# Side-chain changes in a minibinder for a cyanobacterial DjlA-domain protein

The starting design was an 83-residue helical minibinder. Its target was a protein from Cyanophyceae that contains a co-chaperone DjlA N-terminal domain.

Target sequence: MSYQSQKNAKSSDFFRTANSKASGIELTAPEALMAISILAVSADGKMAQEEKQTLGANHVRLFSSYSREEFQELFKKVLGLVNKYRPSDVFIAAKNGLTPKLRQTAFAIAADLVLADGVFTQEEQDLLVELWEALELKDEIGQKIMEVMIIKNCTDNS

Starting binder: SERRRRIIELAEEYHELMRRYVAENYPEVLEEFREDLEDFIEVMKESEYLDKQIVITALALLEFEFGIDYPGADEIRERILNQ

Predicted starting complex, target first:
Amino acid sequence: MSYQSQKNAKSSDFFRTANSKASGIELTAPEALMAISILAVSADGKMAQEEKQTLGANHVRLFSSYSREEFQELFKKVLGLVNKYRPSDVFIAAKNGLTPKLRQTAFAIAADLVLADGVFTQEEQDLLVELWEALELKDEIGQKIMEVMIIKNCTDNS
Amino acid sequence: SERRRRIIELAEEYHELMRRYVAENYPEVLEEFREDLEDFIEVMKESEYLDKQIVITALALLEFEFGIDYPGADEIRERILNQ
Repeated sequence: MSYQSQKNAKSSDFFRTANSKASGIELTAPEALMAISILAVSADGKMAQEEKQTLGANHVRLFSSYSREEFQELFKKVLGLVNKYRPSDVFIAAKNGLTPKLRQTAFAIAADLVLADGVFTQEEQDLLVELWEALELKDEIGQKIMEVMIIKNCTDNS
Repeated sequence: SERRRRIIELAEEYHELMRRYVAENYPEVLEEFREDLEDFIEVMKESEYLDKQIVITALALLEFEFGIDYPGADEIRERILNQ
């Protein structure tokens, strides 16, 4: 099965890069991974307990080498940026802070978050396809990651 | 704008509720939580772009980072989302 965006959903505003401005925002790779996670959860619009727990677990794993103070400084910086600037400008800065390999990691983390409740809607498909396209992933890689995350997050009630 | 002003007012209401709840139930993290939340609210006041979904995500992440479990926080975040 091949996933495609129907590009009529408002959820893609965060990842629309055509109108982005060069803002001077500079993000390290860890900051960029955090920013993309926050933007994806925010664009999905769900903050159920499953998404909150998955977001926390991913951040613990991703930043396990950080002291508490280092993590909180990074967290405060990223929260400040995503609230200070247009989300699409923060997204492009985060993309530019990531190697192509780490953009795949960023997409995998975002897909896990968006699909955490085990429900896969057309809106979520549109969001994730638009995200992997905006991150410039190969379509084959985006498709594989989505397939795995749908399987990982499957519940008996799906 | 009026919606932006309302979101900031709700975030300040959230701050007062959480400060009291955290002081009573999580006193060991009160000062750091308060400082981080105040810094975040100052960023909101200076922001040209204030997105309600990003605001509620940020507040939920602060609660998670400090290990705060308060069901009343869900109500305030929902009021922000409904602006």

Every structure and binding outcome here was predicted rather than measured.

The binder sat with its third helix along the target. Its Ile54 rested against target Phe14, Val82 and Pro87, its Thr57 hydrogen-bonded to target Ser42, and its Leu61 met a hydrophobic patch formed by target Ile38, Leu55 and Phe75. From the second helix, Asp39 formed a salt bridge with target Lys76, and Phe40 leaned on target Asn83. The loop between these helices added contacts through Ser47, Tyr49 and Asp51.

Each candidate was built on the best design so far, called the template, and compared with it.

## Valine in place of Leu62

With valine in place of Leu62, the binder was predicted to grip the target about as well as before. Both side chains only grazed target Phe75 and Leu79 from the third helix, so the shorter one probably had little to lose. The template stayed unchanged.

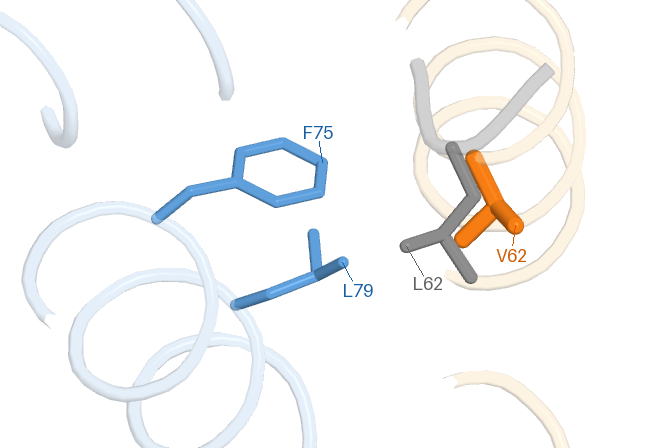
Valine (orange) in place of binder Leu62 (gray), with target Phe75 and Leu79 in blue. Throughout, dashed lines are the polar contacts of just the one model drawn; the description keeps to bonds found in a majority of the models.

## Serine in place of Ile56

Carrying serine in place of Ile56, the binder outperformed the template in the prediction. Neither residue made steady contact with the target from this third-helix position. Elsewhere, binder Ser47 and Gln53 gained hydrogen bonds to the backbone of target Lys84 and Ser42, respectively, and target Met47 traded contact with binder Thr57 for Leu61. The benefit may therefore have come indirectly, through a shift in seating. This candidate became the template.

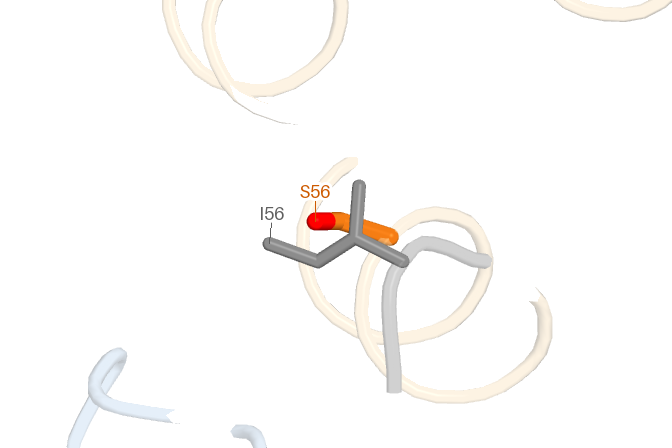
Serine in place of binder Ile56, with no target residue near enough to draw.

## Threonine in place of Gln53

Introducing threonine in place of Gln53 left the binder's predicted affinity essentially unchanged. Near the start of the third helix, threonine did what glutamine had done, touching target Ser42 and hydrogen-bonding to its backbone. One polar residue apparently stood in for the other, and the template kept glutamine.

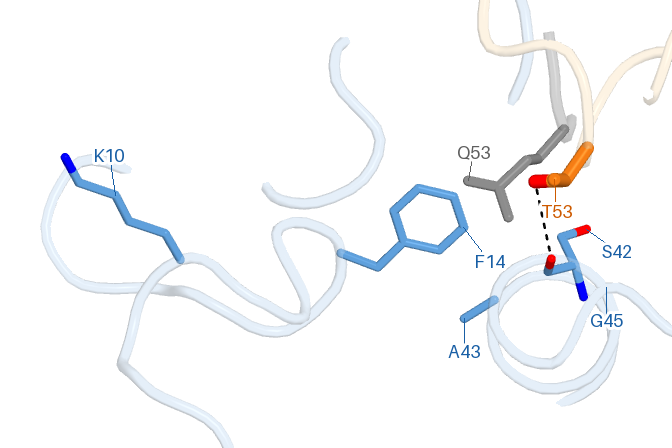
Threonine in place of binder Gln53, near target Phe14, Ser42 and Ala43.

## Valine in place of Asp51

For the candidate with valine in place of Asp51, predicted affinity fell sharply. The aspartate had rested against target Phe14 from the loop just before the third helix. The variant could not be placed reliably on the target, leaving no new contacts to interpret. Aspartate often stabilizes turns and helix starts, a role that valine may have been unable to fill. The mutation was dropped.

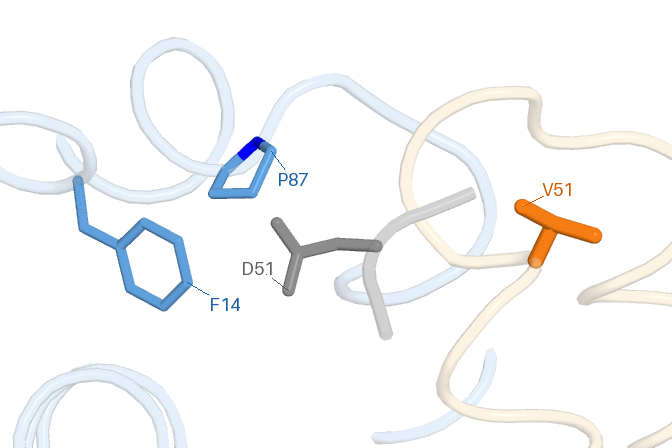
Valine in place of binder Asp51, overlaid on the template's pose beside target Phe14 and Pro87.

## Aspartate in place of Phe40

Weaker binding was computed for aspartate in place of Phe40. The ring had lain against target Asn83, whereas aspartate only brushed target Lys76 and Leu79. A short, charged side chain probably gave up packing on the second helix without earning a salt bridge in return. The template kept phenylalanine.

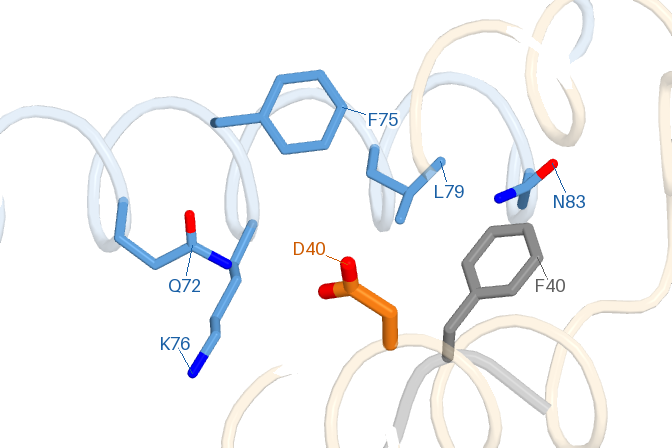
Aspartate in place of binder Phe40, with target Lys76, Leu79 and Asn83.

## Tryptophan in place of Ser47

Modeling suggested that, with tryptophan in place of Ser47, the binder lost much of its affinity. This loop serine had nestled against target Lys84 and hydrogen-bonded to the backbone of both Asn83 and Lys84. Tryptophan gave no trustworthy bound arrangement, plausibly because its bulky rings could not allow such a close polar fit. Serine stayed.

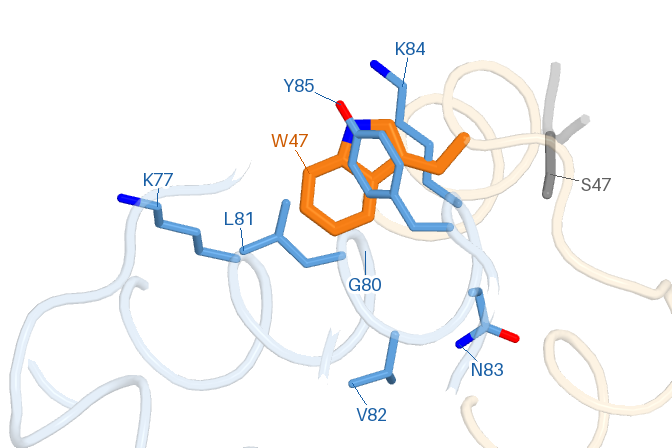
Tryptophan in place of binder Ser47, laid onto the template's pose near target Asn83, Lys84 and Tyr85.

## Isoleucine in place of Thr57

With isoleucine in place of Thr57, the binder's modeled grip was far worse. Threonine had hydrogen-bonded to target Ser42 from the third helix. Isoleucine, similarly branched but lacking a hydroxyl, touched target Val41 and Met47 instead. Binder Ser47 and Gln53 also lost their bonds to the backbone of target Lys84 and Ser42. The new hydrophobic contacts seemingly could not repay these polar losses, and the candidate was set aside.

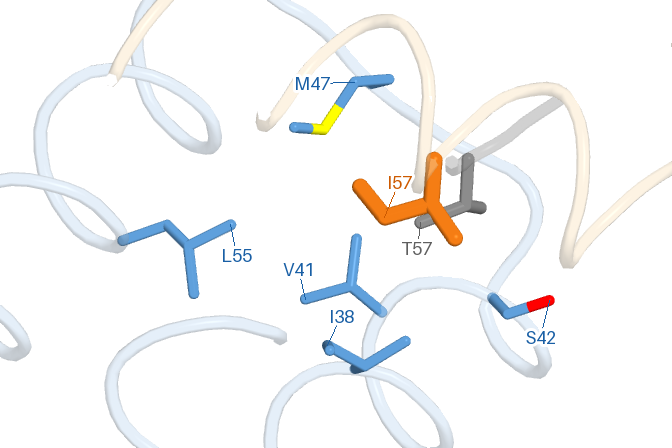
Isoleucine in place of binder Thr57, among target Val41, Ser42 and Met47.

## Isoleucine in place of Glu63

Carrying isoleucine in place of Glu63, the binder roughly matched the template in predicted affinity. The third-helix glutamate had formed a salt bridge with target Lys52, while isoleucine found no lasting partner. Salt bridges often contribute little when water competes for both charges, which may have applied here. The template was retained.

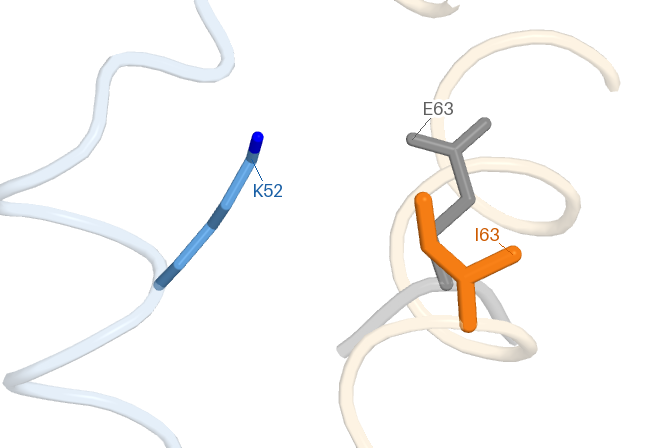
Isoleucine in place of binder Glu63, beside target Lys52.

## Histidine in place of Glu32 and leucine in place of Asp39

Introducing histidine in place of Glu32 and leucine in place of Asp39 decreased the binder's predicted affinity. These second-helix acids had formed salt bridges with target Arg68 and Lys76, respectively. Histidine made no steady contact, and leucine touched Lys76 without complementing its charge. Binder Gln53 also lost its bond to target Ser42. Lost charge pairing was a plausible cause, though neither mutation was tested alone. Neither was kept.

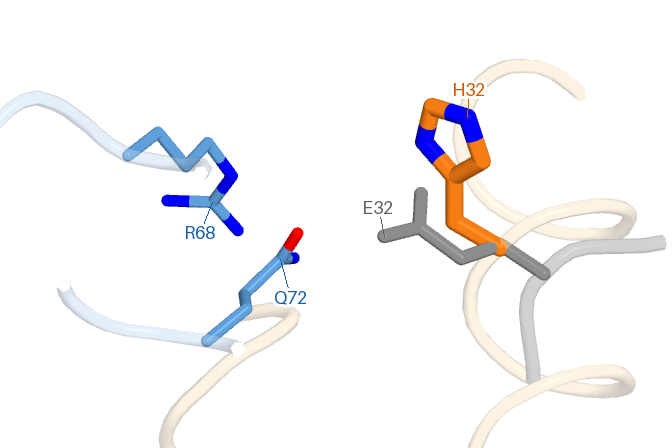
Histidine in place of binder Glu32, with target Arg68 and Gln72.

## Leucine in place of Phe40

For the candidate with leucine in place of Phe40, predicted affinity rose substantially. Leucine preserved the contact with target Asn83 and also engaged target Leu79. Along the same helix, binder Asp39 gained packing against target Lys76, and binder Met44 against target Asn83. Together with the aspartate result, this suggested a preference for a hydrophobic side chain, with leucine fitting better than a broad ring. This candidate, which also carried Ser56, became the template.

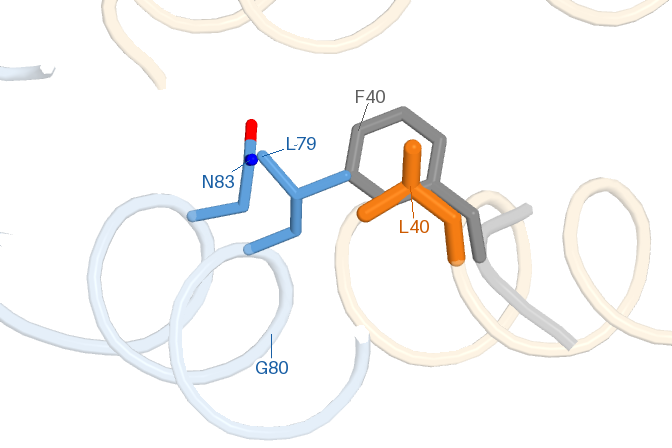
Leucine in place of binder Phe40, next to target Leu79, Gly80 and Asn83.

## Leucine in place of Asp36 and arginine in place of Leu61

Much weaker binding was computed for leucine in place of Asp36 together with arginine in place of Leu61. On the second helix, the new leucine touched target Gln72 and Lys76 but forfeited aspartate's salt bridge to Lys76.

Binder Leu61 had been surrounded by target Ile38, Met47, Leu55, Phe75 and Leu79. Of these, arginine kept Leu55 and Phe75, and it added a hydrogen bond to target His59. A charge in such oily surroundings was probably costly, although the two mutations' effects could not be separated. Both were discarded.

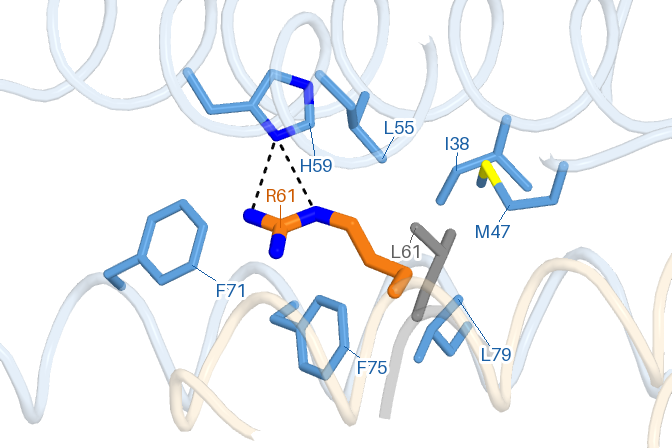
Arginine in place of binder Leu61, among target Ile38, Met47, Leu55, His59 and Phe75.

## Aspartate in place of Leu62 and proline in place of Leu81

Modeling suggested that, with aspartate in place of Leu62 and proline in place of Leu81, the binder lost a great deal of affinity. Leu62 had only skimmed target Phe75, Leu81 had no steady target contact, and the variant yielded no reliable complex, so contacts did not explain the loss. Proline may have disrupted the fourth helix, or aspartate may have disturbed the binder's own packing. The template stood.

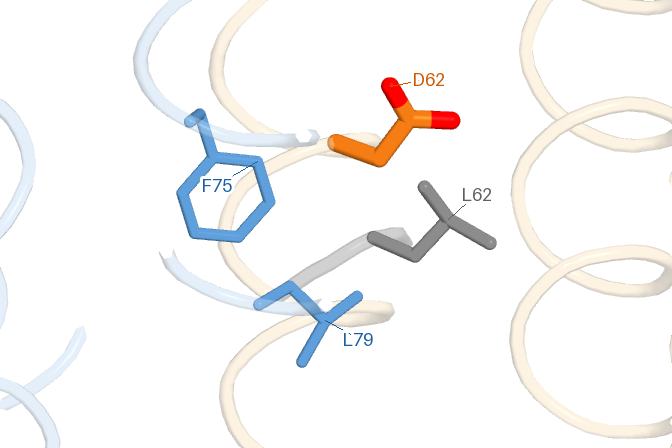
Aspartate in place of binder Leu62, superimposed on the template's pose with target Phe75 and Leu79.

## Asparagine in place of both Leu61 and Glu65

With asparagine in place of both Leu61 and Glu65, the binder was predicted to grip far less tightly. Asn61 still reached target Leu55 and Phe75 but lost Ile38, Met47 and Leu79. One helical turn along, Glu65 had lain against target Phe71 and Phe75, whereas Asn65 scarcely reached Phe71. The salt bridge from binder Asp36 to target Lys76 also disappeared. The short polar pair probably covered this hydrophobic surface poorly, and it was not carried forward.

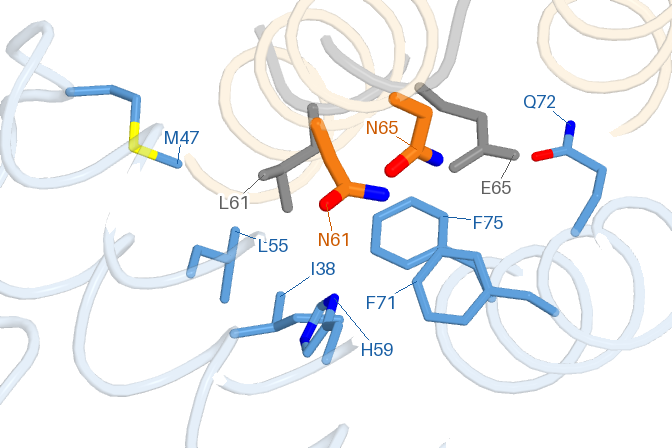
Asparagine in place of binder Leu61 and Glu65, facing target Ile38, Met47, Leu55, Phe71 and Phe75.

## Arginine in place of Gln53 and serine in place of Ala58

Carrying arginine in place of Gln53 and serine in place of Ala58, the binder was predicted to outperform the template. Glutamine had bonded to the backbone of target Ser42 and Ala43. Arginine instead formed a salt bridge with target Asp13, bonded to the backbone of Lys10, and touched Phe14 and Gly45.

Further along the third helix, alanine had hardly reached target Leu79 and Asn83, while serine rested on the former and hydrogen-bonded to the latter. Binder Ser56 and Thr57 gained bonds to the backbone of target Gly45, and Thr57 gave up its bond to Ser42. Either mutation or both could have supplied the gain, and the pair entered the template.

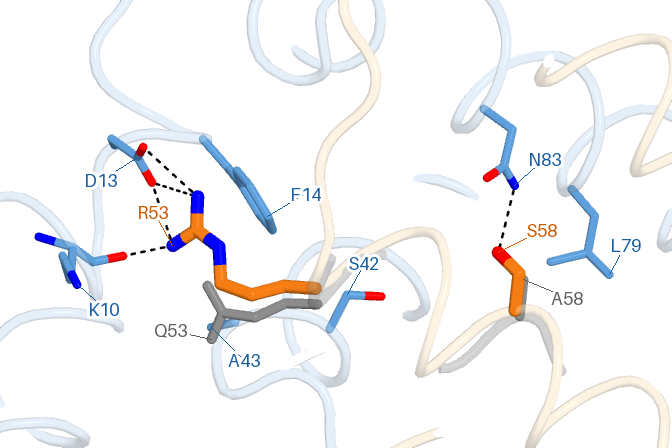
Arginine in place of binder Gln53 and serine in place of Ala58, with target Lys10, Asp13, Phe14, Leu79 and Asn83.

## Leucine in place of Ile8 and phenylalanine in place of Glu65

Introducing leucine in place of Ile8 and phenylalanine in place of Glu65 left predicted affinity about the same. Position 8, on the first helix, had no steady target contact with either residue. Glu65 had touched target Phe75, and phenylalanine extended that contact to Arg68, Phe71 and Gln72. The broader footprint brought no evident benefit in this pairing, so neither mutation was adopted.

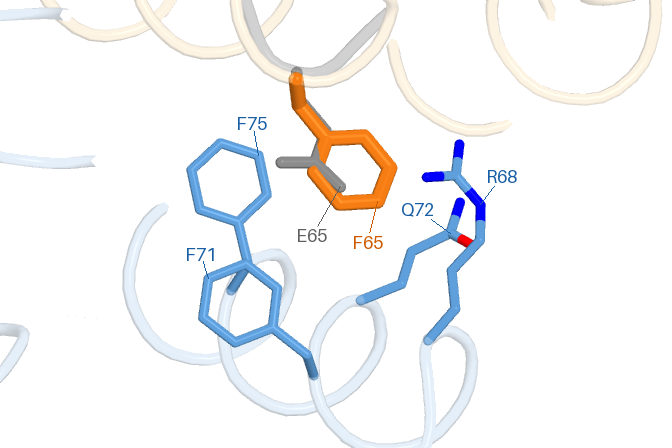
Phenylalanine in place of binder Glu65, alongside target Arg68, Phe71, Gln72 and Phe75.

## Lysine in place of Arg53

For the candidate with lysine in place of Arg53, computed affinity stayed roughly level. Lysine bonded to the backbone of target Ala43 and lay against Asp44 and Gly45, giving up arginine's links to Lys10, Asp13 and Phe14. The Asp13 salt bridge thus appeared dispensable when other contacts replaced it. The template kept arginine.

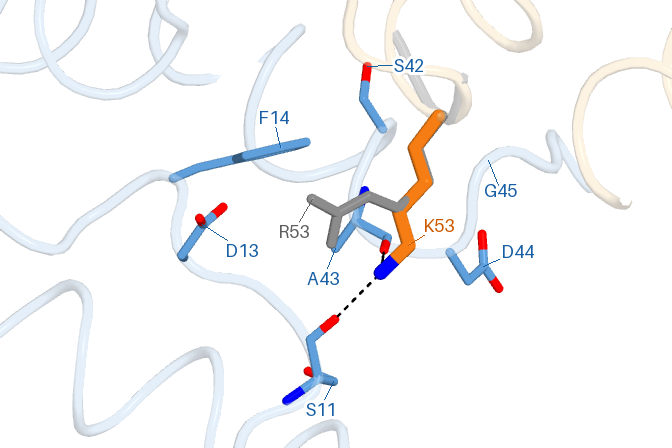
Lysine in place of binder Arg53, near target Asp13, Phe14, Ala43, Asp44 and Gly45.

## Serine in place of Met44

Modeling suggested that, with serine in place of Met44, the binder retained about the same affinity. Methionine had leaned on target Asn83 from the second helix, and the shorter serine made only glancing contact. That packing apparently mattered little, perhaps because other binder residues also met Asn83. The template was unchanged.

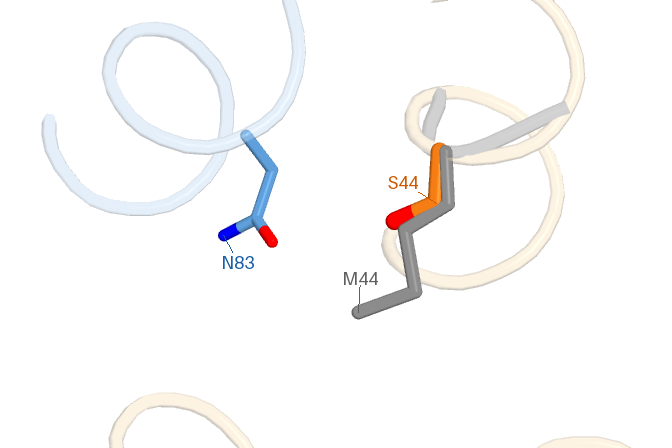
Serine in place of binder Met44, beside target Asn83.

## What this target wants from a binder

The best design carried leucine in place of Phe40, arginine in place of Gln53, serine in place of Ile56 and serine in place of Ala58. It was predicted to bind far better than the starting design, with a confidently modeled interface.

Best binder: SERRRRIIELAEEYHELMRRYVAENYPEVLEEFREDLEDLIEVMKESEYLDKRIVSTSLALLEFEFGIDYPGADEIRERILNQ

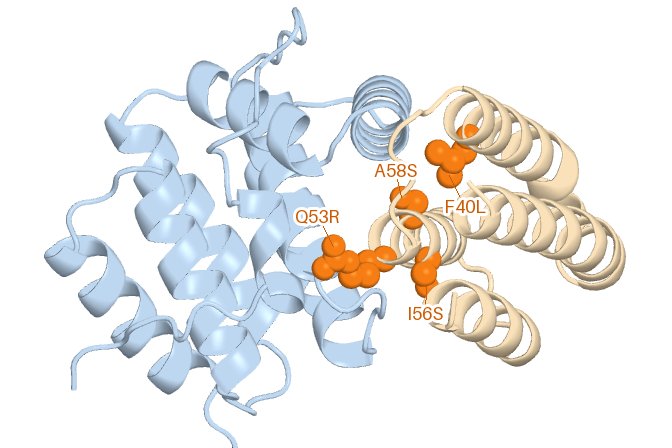
The whole final complex, with the target in pale blue, the binder in pale orange and side chains that differ from the start as orange spheres.

The predictions favored leucine at two binder positions: 40, against target Leu79 and Asn83, and 61, against target Ile38, Met47 and Phe75. The evidence for Leu61 came only from paired mutations. Binder Ile54 supplied further hydrophobic contact around target Phe14 but was never varied.

Around these, the predictions favored small polar binder residues: Ser47 against the target backbone, Asp51 in the loop, Ser56 near target Gly45, and Thr57 beside target Ser42. Arg53 and Ser58 helped as a pair, although position 53 accepted several polar side chains. Keeping the second-helix acids that faced target Arg68 and Lys76 also looked useful, again on paired evidence. Binder Met44 and Glu63 could be replaced with little predicted effect.

The predictions disfavored bulky or hydrophobic replacements at binder positions 47, 51 and 57, and aspartate at 40. They also went against the pairs that put a charged or polar residue at 61, or combined aspartate at 62 with proline in the fourth helix.